# Fitting a nanobody to a DUF971 protein

How can a nanobody grip a surface that mixes proline rings, acidic side chains and exposed strand backbone? Nonpolar groups need close neighbors, while polar groups need partners to replace the water they lose. This site belongs to a DUF971 domain-containing protein from Paraburkholderia.

Target: MNPPEEVTLNSAAGILTLRWSATRTISLRGAVLRAACPCAACRQVRLSGRTVDVPQDVTLLDVQPVGRYGLQLAFADGHRRGIYPWSYLEGLGA

Starting nanobody: QVQLVESGGGSVQAGGSLRLSCVASGDISRFFGVGWFRQAPGKEREGVAALNSIGGRAYYADSVKGRFTVSLDNAKNTVYLQMNSLKPEDTALYYCAAFKGFRGLRGFGGDNSYWGQGTQVTVSA

All effects on binding are estimated from predicted complexes, so neither structures nor outcomes are measurements. Numbering is sequential along each chain, without antibody conventions. Each step alters the baseline, the best design so far, and every change is in the binder's CDR loops.

## Step 1

Q: What does I54→E in CDR2 do?

A: Predicted affinity decreases sharply, and the baseline stands. I54 rests against target P3, P65 and W86, whereas the variant cannot be placed reliably. Burying a charge among these nonpolar rings is probably costly.

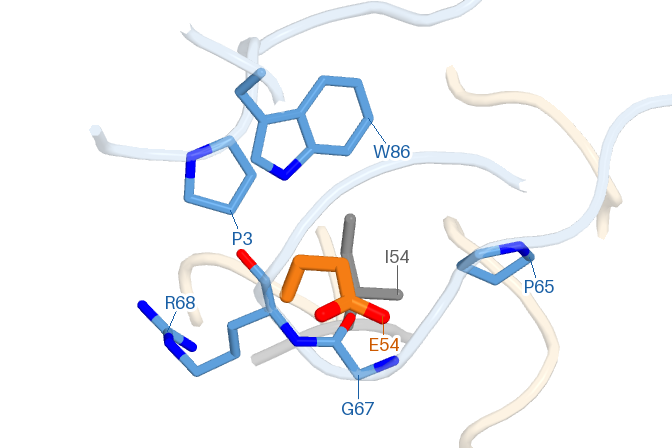
I54→E near target P3, P65 and W86, with the old side chain gray, the new one orange and target residues blue. In every panel, a dashed line is a polar contact in that particular model; only those that persist from model to model count as bonds in the text.

## Step 2

Q: How does G55→T in CDR2 fare?

A: It is predicted to be helpful and enters the baseline. Glycine makes no lasting contact, while threonine brushes target P3, P4 and R68. It may add a little contact surface or stiffen the loop.

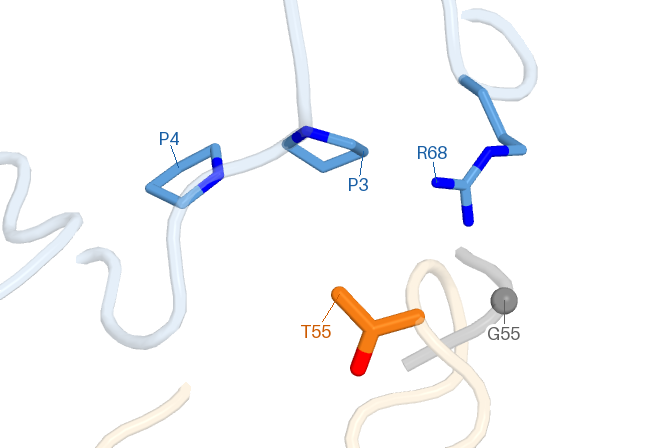
G55→T beside target P3, P4 and R68.

## Step 3

Q: What follows from S29→G and R30→L in CDR1, with I54→F in CDR2?

A: The variant is predicted to bind far more weakly and is dropped. S29 and R30 only graze the target around P65, but I54 lies against target P3, P65 and R68. No dependable complex emerges. Phenylalanine may be too bulky there, though its effect is not isolated.

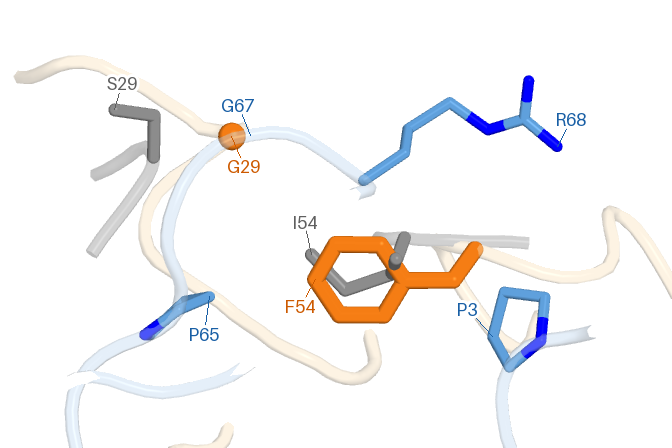
I54→F and S29→G with target P3, P65 and R68.

## Step 4

Q: What happens with R30→V alone in CDR1?

A: It is predicted to be harmless, without displacing the baseline. Arginine skims target D62 through P65, and valine settles against Q64. The positive charge appears dispensable.

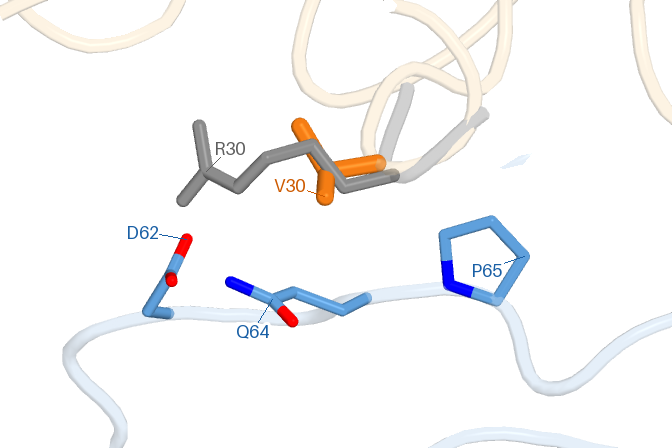
R30→V near target D62, Q64 and P65.

## Step 5

Q: What is the effect of F102→P in CDR3?

A: The change is predicted to be very harmful and is rejected. F102 forms a backbone-to-backbone hydrogen bond with target V7, while the variant has no trustworthy placement. Proline lacks an amide hydrogen and could disrupt this pairing, but losing the aromatic ring may also matter.

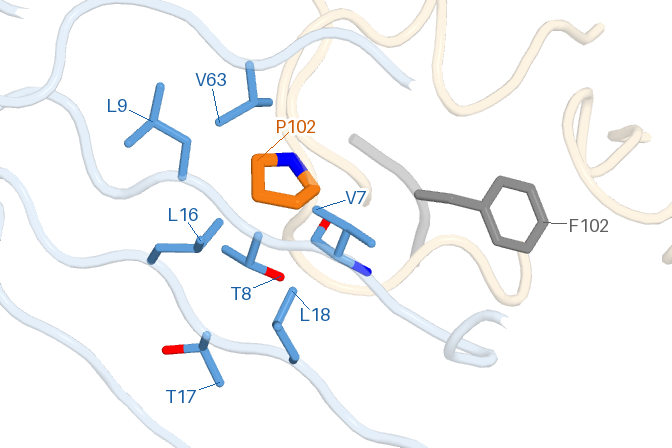
F102→P, overlaid on the baseline pose, near target V7, T8 and L9.

## Step 6

Q: How do F31→L and F32→Q in CDR1 combine with I54→D in CDR2?

A: Predicted affinity decreases steeply, so the baseline stays. F31 just reaches target P65, F32 nestles among target V7, Q64, P65, L71 and W86, and I54 also covers P65. The variant's binding mode is unresolved. Polar replacements plausibly suit this greasy patch poorly, though no single change can be blamed.

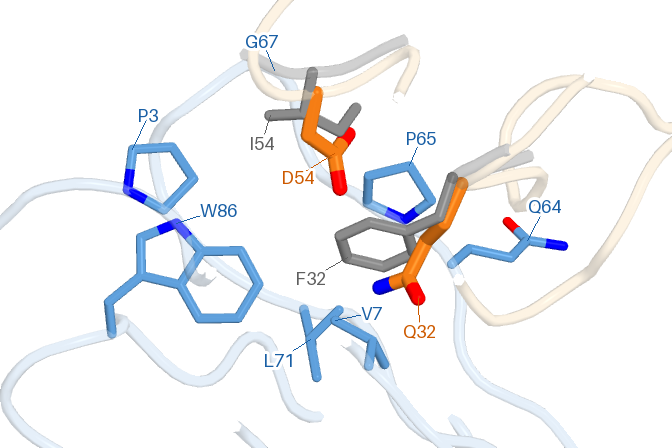
F32→Q and I54→D, overlaid on the baseline pose, with target V7, P65, L71 and W86.

## Step 7

Q: What comes of F108→V in CDR3?

A: Predicted affinity holds steady, and the baseline is retained. F108 leans on target T8, whereas valine only skims V7 and T8. Binder R103 now meets T8, perhaps compensating for the missing ring.

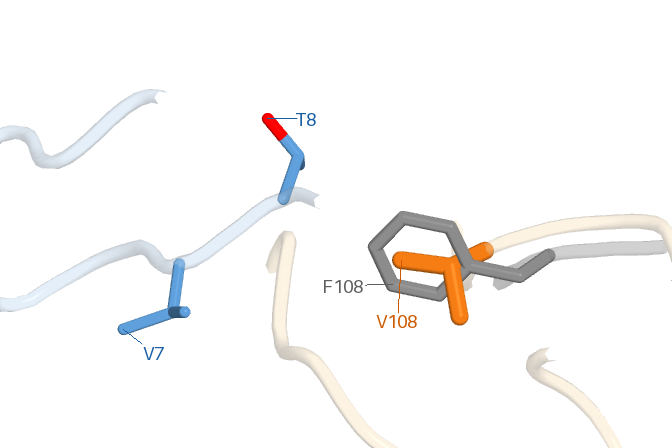
F108→V beside target V7 and T8.

## Step 8

Q: What about S53→I and I54→V in CDR2, with F108→G in CDR3?

A: This variant is predicted to bind much more tightly and becomes the baseline. Position 53 has no lasting contact before or after. V54 preserves isoleucine's contacts with target P3, P65 and R68, including a backbone hydrogen bond to R68. G108 gives up target T8.

Elsewhere, binder F32 gains target P4, and binder N112 loses its hydrogen bond to the target L9 backbone. The loops may settle better, but these contacts neither explain so large a gain nor single out one change.

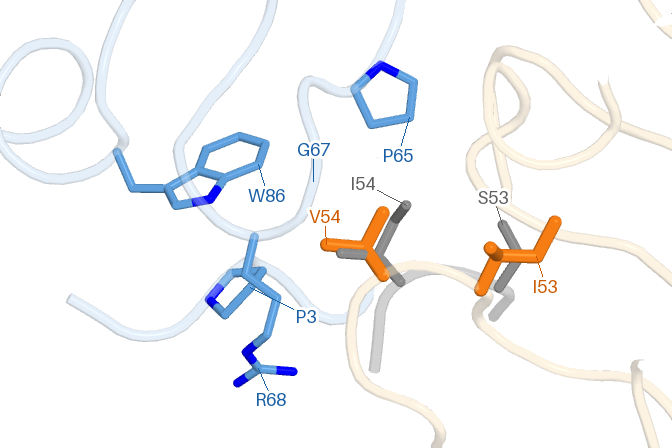
I54→V and S53→I with target P3, P65, R68 and W86.

## Step 9

Q: What does F32→Y in CDR1 do?

A: Predicted affinity increases, and Y32 joins the baseline. The ring remains among target P4, V7, P65, L71 and W86, and a hydrogen bond to the P4 backbone appears. Binder R103 also gains target T8. Tyrosine probably works by giving its hydroxyl a partner while preserving the nonpolar fit.

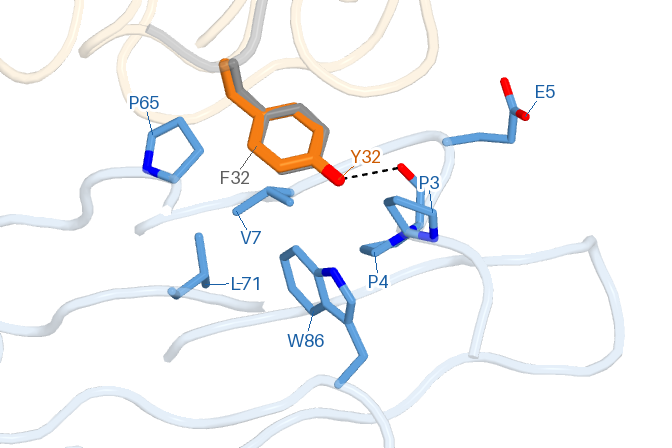
F32→Y among target P4, V7, P65, L71 and W86.

## Step 10

Q: How do K100→L, G101→Q and F102→A in CDR3 fare together?

A: They are predicted to be very harmful and are discarded. L100 loses lysine's salt bridge to target D62. Q101 reaches target T8 and hydrogen-bonds to the L9 backbone, where glycine offered only faint contacts with V7 and V63. A102 keeps the backbone bond to V7.

Binder R30 and Y32 also loosen from target Q64 and P4, respectively. The lost charge pair or phenyl ring may outweigh the new contacts.

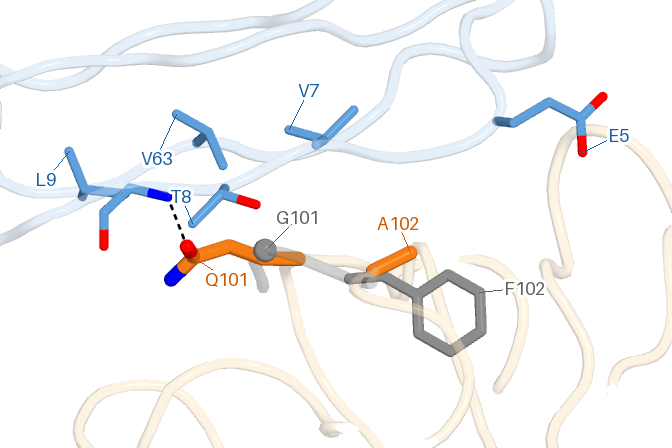
G101→Q and F102→A along target V7, T8 and L9.

## Step 11

Q: What results from R30→L in CDR1, with G101→K and D111→Y in CDR3?

A: Much weaker binding is predicted, leaving the baseline in place. There, R30 hydrogen-bonds to target Q64 and D111 to target S11, while G101 lies near target V7 and V63. The variant yields no credible complex. Crowding at 101 or lost hydrogen bonds could contribute.

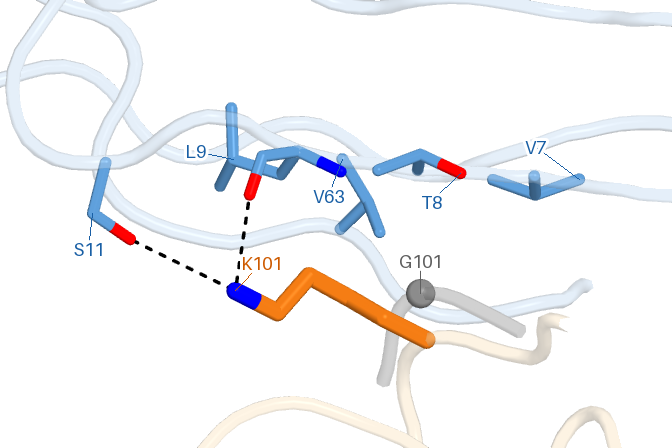
G101→K near target V7, L9 and V63.

## Step 12

Q: What happens with Y32→F in CDR1, I53→Y in CDR2 and N112→Y in CDR3?

A: Predicted affinity decreases greatly, and the set is rejected. F32 keeps the ring contacts but loses the hydrogen bond to target P4, reversing step 9 and probably explaining part of the decline. Position 53 still makes no lasting contact.

Y112 engages target L9 and L61 and bonds to the L61 backbone, where asparagine only grazed L9, while binder R103 loses target T8. Added contacts do not guarantee a better prediction.

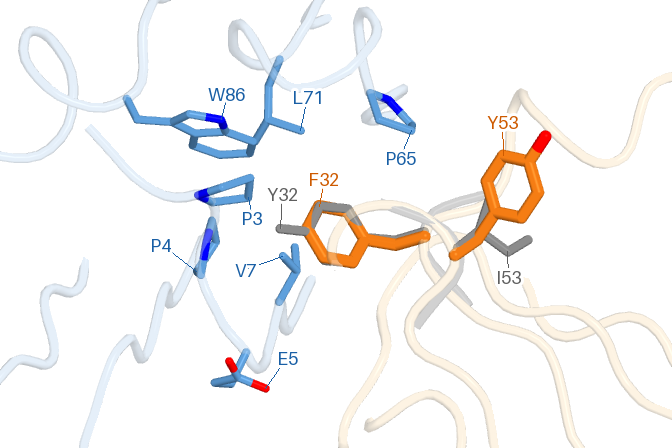
Y32→F and I53→Y with target P4, V7, P65 and W86.

## Step 13

Q: How does R30→Q in CDR1 compare?

A: It is predicted to be harmless, and the baseline keeps R30. Glutamine stays against target Q64 without arginine's hydrogen bond, and binder R103 leaves target T8. Neither lost interaction seems essential.

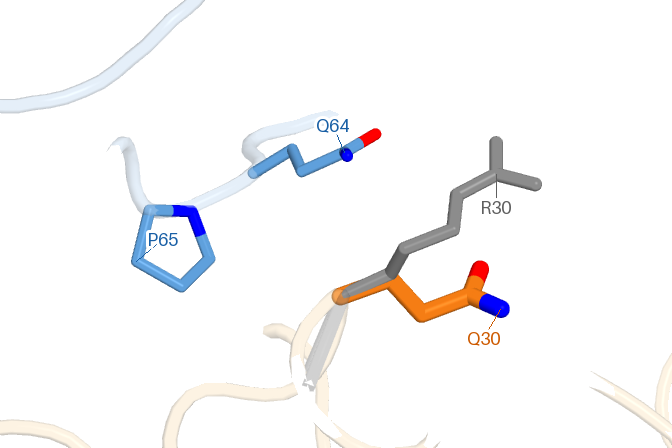
R30→Q beside target Q64 and P65.

## Step 14

Q: What is the effect of F102→K in CDR3?

A: The variant is predicted to bind far more weakly and is set aside. No reliable complex forms in the model, although lysine could in principle keep F102's backbone bond to target V7. Together with step 5, this suggests that the phenylalanine side chain matters, perhaps by shaping the loop.

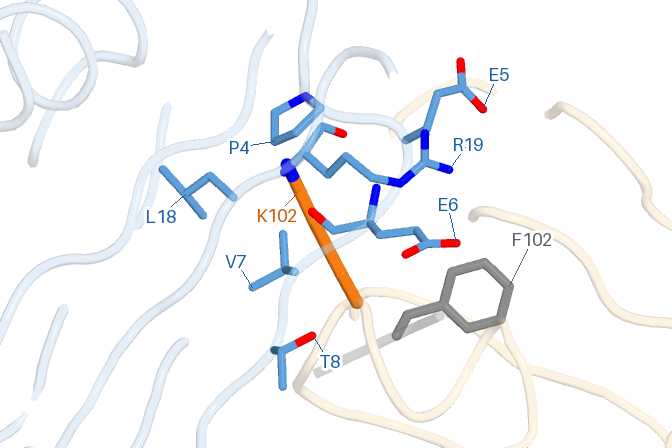
F102→K, overlaid on the baseline pose, near target E6, V7 and T8.

## Step 15

Q: What does R57→S in CDR2 do?

A: Predicted affinity is essentially unchanged, so R57 stays. A hydrogen bond replaces the salt bridge to target E5, and binder T55 gains contact with E5 too. A neutral polar partner apparently suffices.

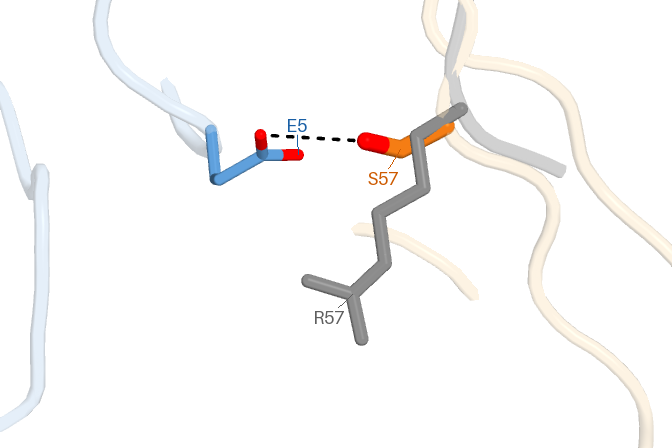
R57→S beside target E5.

## Step 16

Q: What follows from F31→D in CDR1?

A: It is predicted to be harmful and is not kept. Both residues touch target P65 only lightly, but neighboring binder Y32 loses its close fit against target P4. F31 may therefore help position the loop.

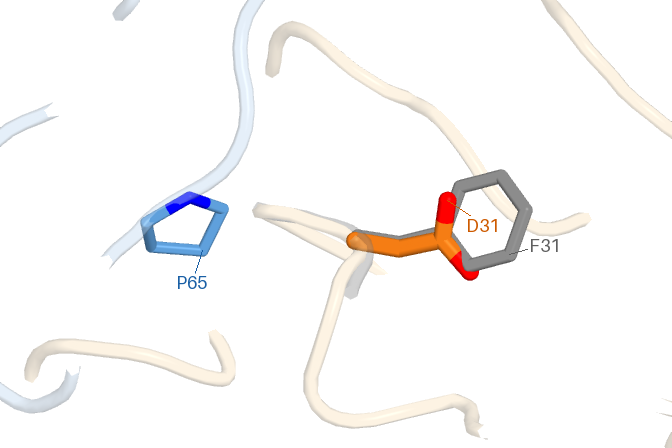
F31→D near target P65.

## Step 17

Q: How do R30→L and Y32→L in CDR1 fare with R57→T in CDR2?

A: Predicted affinity decreases markedly, and the baseline holds. L30 meets target Q64 without the hydrogen bond, and T57 loses the salt bridge to target E5. L32 retains target V7, P65 and L71 but gives up P4 and W86. Since positions 30 and 57 tolerate other replacements, losing tyrosine is the likeliest cause, though unproven.

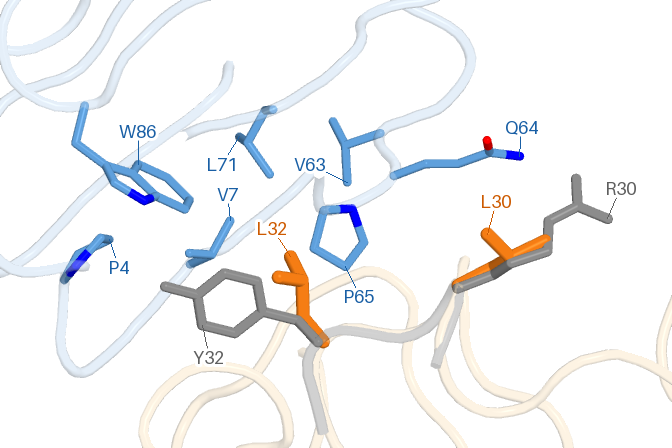
Y32→L and R30→L with target P4, Q64, P65 and W86.

## What the target wants

The best design carries F32→Y, S53→I, I54→V, G55→T and F108→G. It has a confidently modelled interface and is predicted to bind much more tightly than the start.

Final nanobody: QVQLVESGGGSVQAGGSLRLSCVASGDISRFYGVGWFRQAPGKEREGVAALNIVTGRAYYADSVKGRFTVSLDNAKNTVYLQMNSLKPEDTALYYCAAFKGFRGLRGGGGDNSYWGQGTQVTVSA

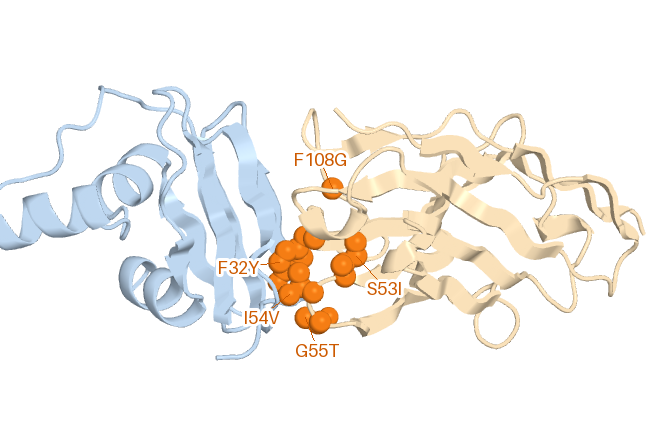
The final complex, with the target pale blue, the binder pale orange and side chains that differ from the start as orange spheres.

The predictions favor a nonpolar center around target P65. Binder position 32 suits tyrosine, which fills the patch and bonds to the target P4 backbone. Position 54 suits a branched aliphatic residue such as valine, with threonine beside it at 55. In CDR3, phenylalanine is favored at 102, whose backbone pairs with target V7.

Around this center, the modelled interface uses polar partners: binder N52, R57 and Y59 for target E5, binder R106 for target E6, binder K100 for target D62, and binder D111 for target S11. Their individual value is mostly untested. Positions 30, 57 and 108 tolerate some smaller side chains.

The predictions argue against acidic residues at 31 or 54 and against proline or lysine at 102. Less certainly, because these changes come in combinations, they also disfavor a nonaromatic residue at 32, a bulky ring at 54 and long side chains at 101.